The target was N-acetylmuramoyl-L-alanine amidase.

Target sequence: MNREIDTLIIHTAATKATADIGAVDIDKWHRARGWLGCGYHFVIRRNGTIESDELGHRCRPLAQAGAHVGDCGPGWNKRSIGICLAGGIDANGKAENNYTPEQWKSLEEVVLSLLERFPSIKTIGGHRDLIRKTGAPPKDCPCFNVKDWFEKEVKPKYPEAAYIQAVKYI

Starting minibinder sequence: MEREVERALREFLRRYGFSEEDFLRELSEQARRAVLRRIRRVLLRNAASPSSPEALRGRLFFVLIAFAGPPARERLRRASERLQ

Co-folded model of the target and the binder:
Amino acid sequence: MNREIDTLIIHTAATKATADIGAVDIDKWHRARGWLGCGYHFVIRRNGTIESDELGHRCRPLAQAGAHVGDCGPGWNKRSIGICLAGGIDANGKAENNYTPEQWKSLEEVVLSLLERFPSIKTIGGHRDLIRKTGAPPKDCPCFNVKDWFEKEVKPKYPEAAYIQAVKYI
Amino acid sequence: MEREVERALREFLRRYGFSEEDFLRELSEQARRAVLRRIRRVLLRNAASPSSPEALRGRLFFVLIAFAGPPARERLRRASERLQ
């Protein structure tokens, strides 16, 4: 890894629960904005399929800075990994925690894998947490409380894993 | 369940061109136990509530790649592309 990563940032695709989207769709949308393709390193589809460059999908390679937190100021794309969950809005376009059981399983595995693989990663949060920290324009992304999720649903399962227990929040 | 986990690990690694010995050779005893514990958790969840083959495969891949050294990681990555 040529860049030093210290933070995981979780995002929503801001799509309805009925929209079956993945990295190919996000890649198209981001290229239409003039970007190099999908700005996230990981995309988790509604059925729990994990999409990444390492698995051959159209996601940002881990060696490259993403394009997922440019709104939060310079440097944040370089120092972070972006993980995107398909979903996050209701039928009226309002923020909604509507992720599937399969997505929660996969999100846990991706986050734990990255924490183990990259010891420099000490901090996790949602896009909205970084927005609050940096004063960027407000968003509800990822439409749930990352600290609450990790503290209540993840940490209790791994009491012996110091690197999991030591995780801090944005 | 431990024998089942070890068999599943061996079979999964073989798909990526590894023996269990090759993959585990560089791991500390603690890391080895952690890999098996993580695989066990994934397999138990799947037995209780089956996931699609692709979702299960992805989760197992990310357990393995978390502990792999750089040569093994590159082999896992290349093999995964061929399986697409």
């Amino acid at each position: 890894m040529n860049r030093e990563i210290d933070t995981l940032i979780i995002h929503t695709a801001a799509t309805k629960a009925t929209a079956d989207i993945g990295a190919v769709d996000i890649d198209k949308w981001h290229r239409a904005r003039g970007w190099l393709g999908c700005g996230y390193h990981f995309v988790i589809r509604r059925n729990g399929t994990i999409e990444s460059d390492e698995l051959g999908h159209r996601c940002r390679p881990l060696a490259q800075a993403g394009a997922h937190v440019g709104d939060c100021g310079p440097g944040w794309n370089k120092r972070s990994i972006g993980i995107c969950l398909a979903g996050g809005i209701d039928a009226n376009g309002k923020a909604e925690n509507n992720y599937t059981p399969e997505q929660w399983k996969s999100l846990e595995e991706v986050v734990l894998s990255l924490l183990e693989r990259f010891p420099s990663i000490k901090t996790i949060g949602g896009h909205r947490d970084l927005i609050r920290k940096t004063g960027a324009p407000p968003k509800d992304c990822p439409c749930f409380n990352v600290k609450d999720w990790f503290e209540k649903e993840v940490k209790p399962k791994y009491p012996e894993a110091a690197y999991i227990q030591a995780v801090k929040y944005i | 369940m431990e024998r089942e986990v070890e068999r599943a690990l061996r079979e999964f690694l073989r798909r990526y061109g590894f023996s269990e010995e090759d993959f585990l050779r560089e791991l500390s005893e603690q890391a080895r136990r952690a890999v098996l514990r993580r695989i066990r958790r994934v397999l138990l969840r799947n037995a209780a509530s089956p996931s699609s083959p692709e979702a299960l495969r992805g989760r197992l891949f990310f357990v393995l790649i978390a502990f792999a050294g750089p040569p093994a990681r590159e082999r896992l990555r290349r093999a995964s592309e061929r399986l697409q």

Every structure and binding effect described here was predicted by computation, not measured.

The first mutant carried R38K, I65Y and R77N. Binder R38 had formed a salt bridge with target E109 and rested on L112, while I65 had grazed the target and R77 had lain against its E54. The set was predicted to be very harmful. The model could not place the binder reliably, leaving no contacts to explain why.

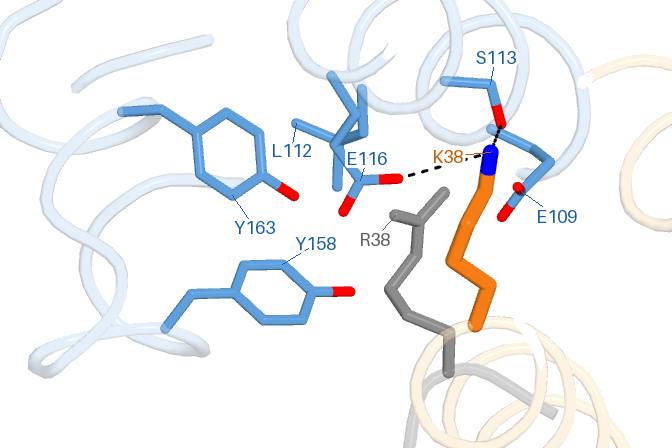
R38K near target E109 and L112, with the old side chain gray, the new one orange and target residues blue. The close-ups each come from a single predicted structure, whose polar contacts are dashed; the text follows the consensus of the predictions, so the two can differ.

R45H, F61K and R77K changed binder residues that had met target E108, L55 and E54, respectively. By the model, this mutant was far less likely to bind. H45 hydrogen-bonded to target Y158, K61 stayed on target L55, and K77 made only glancing contact. Losing the salt bridges to target E108 and, from binder R38, to E109 may have outweighed new ones to target E116.

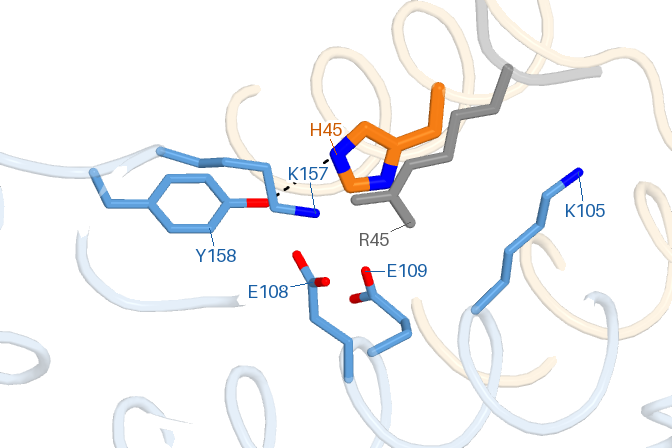
R45H with target K105, E108, K157 and Y158.

Next came G58I, R77G and E81A. Binder G58 had skimmed target I50, R77 had leaned on target E54, and E81 had no stable partner. The prediction was strongly harmful. I58 settled against target I50, but the binder shifted and lost contacts with target G48, T49 and E109. A branched side chain may have fitted poorly at 58, or glycine may have loosened helix 5.

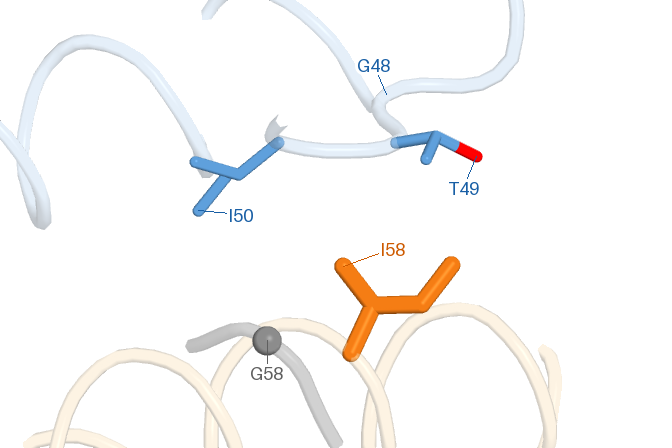
G58I beside target G48, T49 and I50.

V42I, A55S and I65S altered a binder valine against target E109, an alanine against target G48 and an isoleucine with little contact. This mutant was more likely to bind, by the model, and became the parent sequence. I42 stayed on target E109, S55 hydrogen-bonded to target E102 and the N47 backbone, and S65 met target L55. Binder R37 also gained a salt bridge to target E116. The added polar contacts plausibly helped, though no mutation was tested alone.

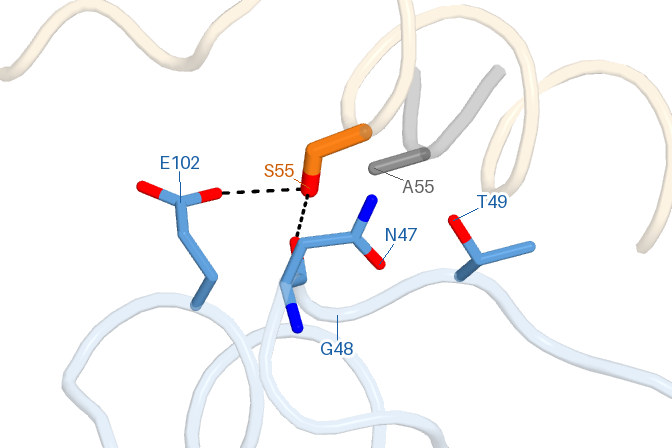
A55S among target N47, G48, T49 and E102.

S55I, G58N and E81R followed. Binder S55 had bonded to target N47 and E102, G58 had scarcely reached target I50, and E81 had come to rest on target G56. The combination was predicted to be helpful and was carried forward as the parent sequence. I55 lay against target N47 and T49, while N58 covered target T49 and I50 and hydrogen-bonded to the I50 backbone. Binder R77, R81 and Q84 bonded to the target backbone at D53, G56 and L55, respectively. Satisfying these exposed backbone groups probably helped offset the serine's lost bonds.

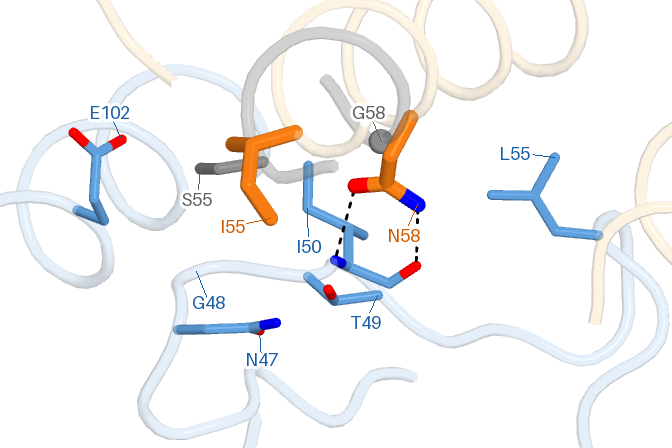
S55I and G58N with target N47, T49, I50 and E102.

Another mutant combined R45P, F67H and R77K. Binder R45 had engaged target K105 and E108, F67 had covered target S113, E116 and R117, and R77 had paired with target D53. By the model, it was less likely to bind. K77 preserved the arginine's contacts, but P45 had no lasting partner and H67 kept only target E116. Those losses were the likelier cause, and proline may also have distorted helix 3.

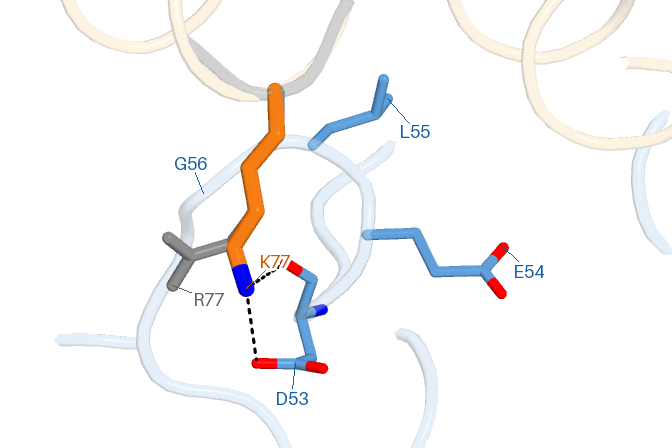
R77K alongside target D53, E54, L55 and G56.

N58M, R59V and A66W all fell in binder helix 4. N58 had bonded to target I50, R59 to target E102 and S106, and the A66 backbone to target R117. Together they were predicted to be very harmful. No dependable complex emerged, so lost polar bonds and crowding by tryptophan remained only possible explanations.

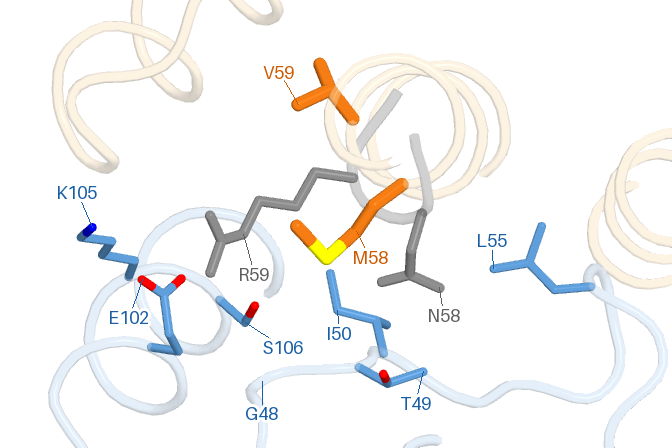
R59V and N58M, overlaid on the parent's pose, near target T49, I50, E102 and S106.

In I55A, S65V and S80G, the old isoleucine had touched target N47 and T49, S65 had made only faint contact, and S80 had bonded to the backbone of target L55. The model rated the set harmful. V65 gained contact with target E54 and L55, but A55 hardly reached the target and G80 lost its hold. The two smaller residues probably gave up more than valine added.

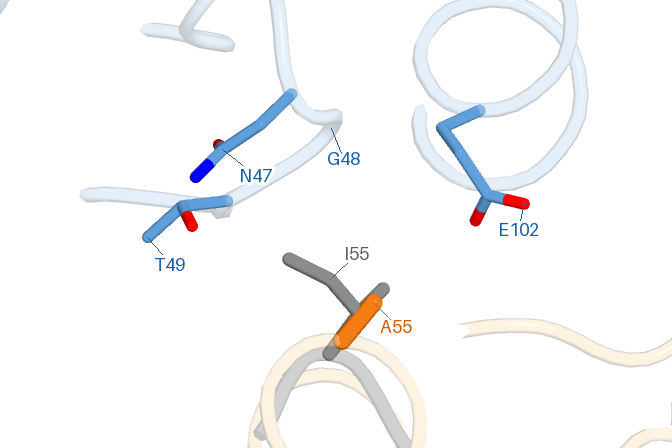
I55A with target N47, G48, T49 and E102.

I55V, F67Y and S80F changed the binder's contacts with target N47 and T49, with the target helix around E116, and with target L55, respectively. This mutant was far less likely to bind, by the model. V55 retained only target N47, Y67 had no stable contact, and F80 merely brushed target L55. With contact reduced at all three sites, the cost may have been shared.

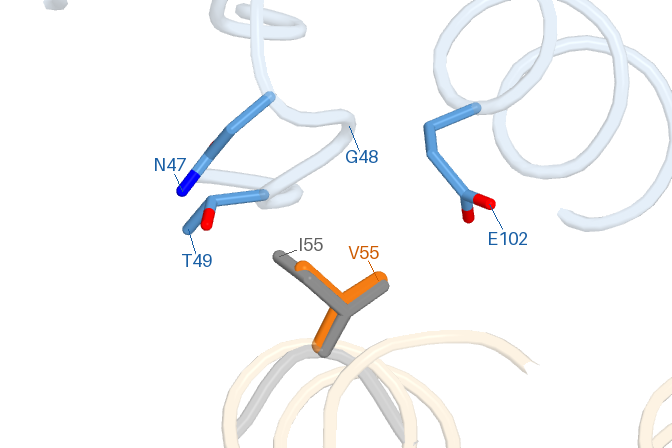
I55V near target N47 and T49.

S51T, F61V and F67Y were tried together. Binder S51 had bonded to target E102, F61 had grazed target L55, and F67 had rested on target S113, E116 and R117. The predicted harm was large. T51 kept its bond and V61 pressed on target L55, but Y67 again disengaged, and binder R38 lost target E109 and L112. Both tyrosine mutants suggested that the added hydroxyl fitted poorly, although neither isolated it.

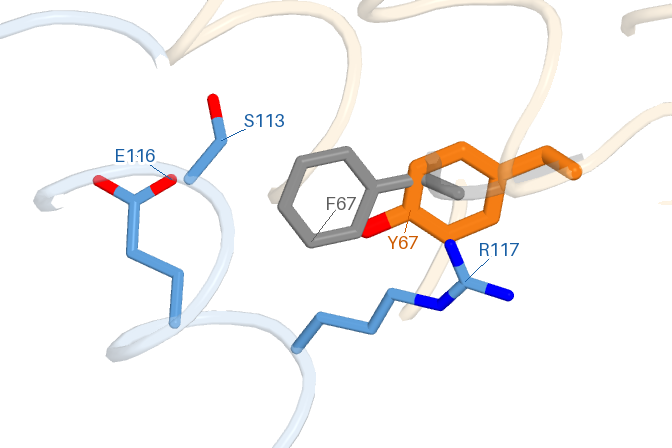
F67Y beside target S113, E116 and R117.

The next mutant carried I42V, P71E and Q84R. Binder I42 had touched target E109, P71 had no regular partner, and Q84 had hydrogen-bonded to target H57 and the L55 backbone. Binding became less likely, by the model. V42 still met target E109, while neither E71 nor R84 held a contact. Losing the terminal glutamine's bonds was a plausible cause, though binder R41 also replaced R38 in the salt bridge to target E109.

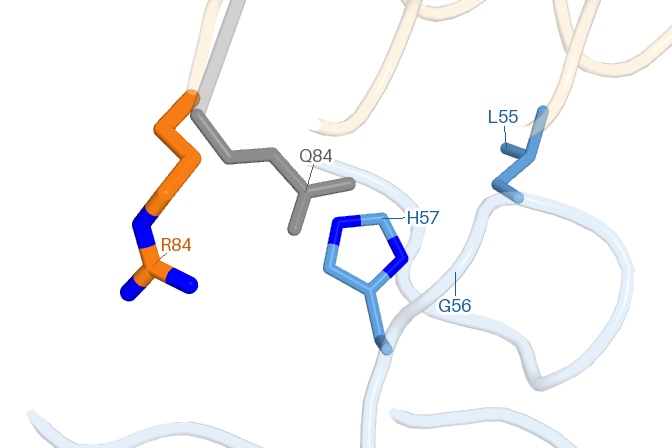
Q84R with target L55, G56 and H57.

S49T, I55A and S80G replaced a binder serine bonded to target K105, the isoleucine on target N47 and T49, and the serine bonded to target L55. They were predicted to be strongly harmful. T49 kept the bonds to target K105, A55 and G80 made little contact, and binder Q84 lost its bond to target L55. This again suggested a cost to shrinking 55 and 80, but the contacts did not clearly explain the larger drop.

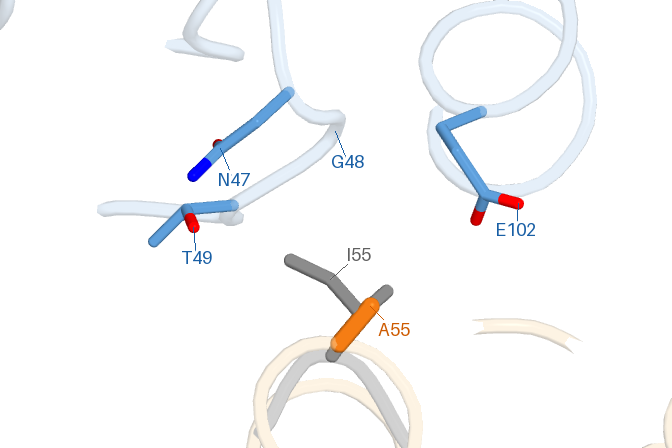
I55A among target N47, G48, T49 and E102.

R41D, P50D and R73Y came next. Binder R41 had lain on target Y158, P50 had skimmed target E102 and K105, and R73 had formed a salt bridge with target E54. The model made this mutant much less likely to bind. Both aspartates scarcely touched the target, and Y73 offered target E54 only a hydrogen bond. Making the binder more negative probably suited this glutamate-rich surface poorly.

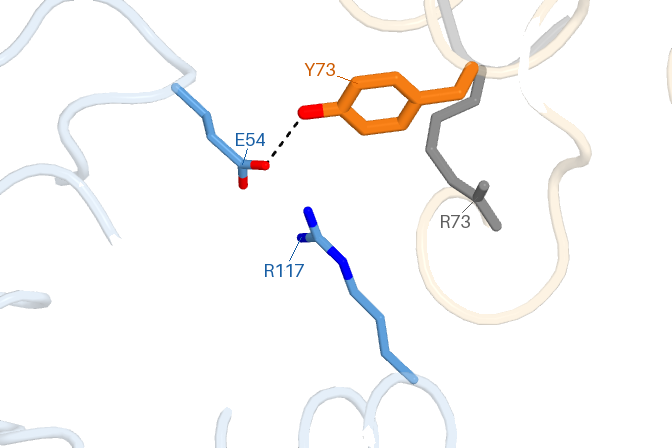
R73Y near target E54 and R117, with the parent overlaid on the mutant's pose.

I42T, R59E and F62E were then combined. Binder I42 had met target E109, R59 had paired with target E102, and F62 had nestled among target F42, I50, E109, V110 and S113. The mutations were predicted to be very harmful. The binder could not be placed with confidence. Glutamate at 59 would presumably repel target E102, and at 62 it would bury a charge in a largely hydrophobic patch.

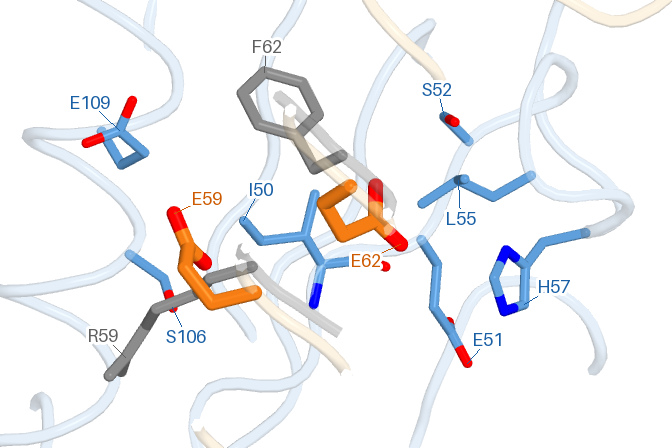
F62E and R59E, overlaid on the parent's pose, with target I50, L55, S106 and E109.

R37M, N58R and A66G altered binder residues that had formed a salt bridge with target E116 and hydrogen bonds with target I50 and R117, respectively. By the model, the mutant was less likely to bind. M37 touched target E116 without a charge pair, R58 kept only target T49, and G66 made faint contact. Trading specific polar bonds for simple contact likely accounted for the decline.

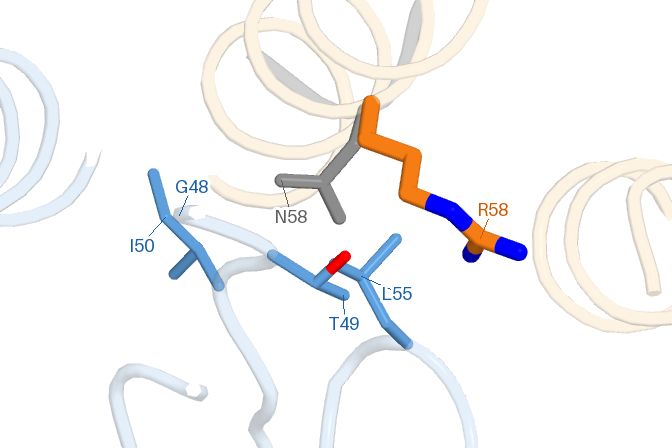
N58R beside target G48, T49, I50 and L55.

A34P, I55R and R59M followed. Binder A34 had sat against target E116, I55 against target N47 and T49, and R59 had bonded to target E102 and S106. The model predicted severe harm. P34 lost contact and M59 kept only target K105, while R55 took over bonds to target E102 and S106. An arginine at 55 apparently could not make up for the other changes, which included a potentially helix-breaking proline.

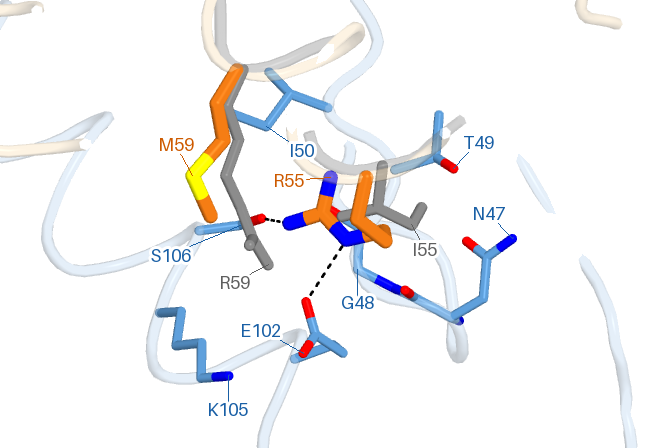
I55R and R59M with target N47, G48, E102, K105 and S106.

In S49V, R59Y and R73K, the old serine had bonded to target K105, and the arginines had formed salt bridges with target E102 and E54. Binding was far less likely, by the model. V49 kept only its backbone bond, Y59 met target I50 and bonded to target S106, and K73 hardly reached target E54. The new aromatic contact seemed a poor substitute for the lost charge pairs.

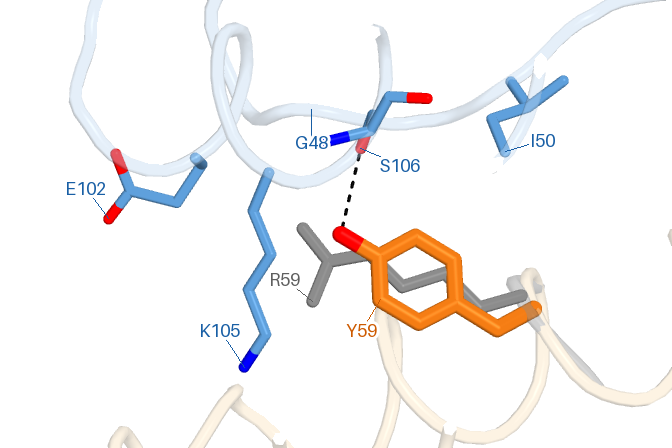
R59Y near target I50, E102, K105 and S106.

The best design overall was the fifth mutant, which differed from the start by V42I, A55I, G58N, I65S and E81R. By the model, it was more likely to bind than the start, and its interface was predicted with confidence.

Final sequence: MEREVERALREFLRRYGFSEEDFLRELSEQARRAVLRRIRRILLRNAASPSSPEILRNRLFFVLSAFAGPPARERLRRASRRLQ

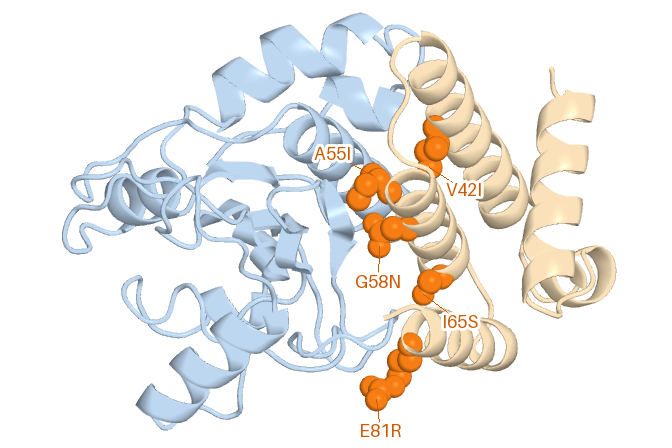
The final complex, with the target pale blue, the binder pale orange and side chains that differ from the start as orange spheres.

The predictions favored a binder with a hydrophobic center and arginines facing the target's acidic residues. Binder F62 covered the patch around target F42, I50 and V110, and F67 lay along the target helix at S113 to R117. Around them, binder R37, R38, R45, R59, R73 and R77 paired with target E116, E109, E108, E102, E54 and D53, respectively. The model also favored isoleucine at binder position 55 against target N47 and T49, asparagine at 58 for the target's I50 backbone, and hydrogen-bond donors at 80, 81 and 84 for the target loop from L55 to H57.

Because mutations came in groups, each single-position preference remained an inference. The predictions went against mutants that replaced binder R59, put acids at 41, 50 or 62, swapped F67 for tyrosine or histidine, trimmed I55, or introduced proline or glycine into the contacting helices.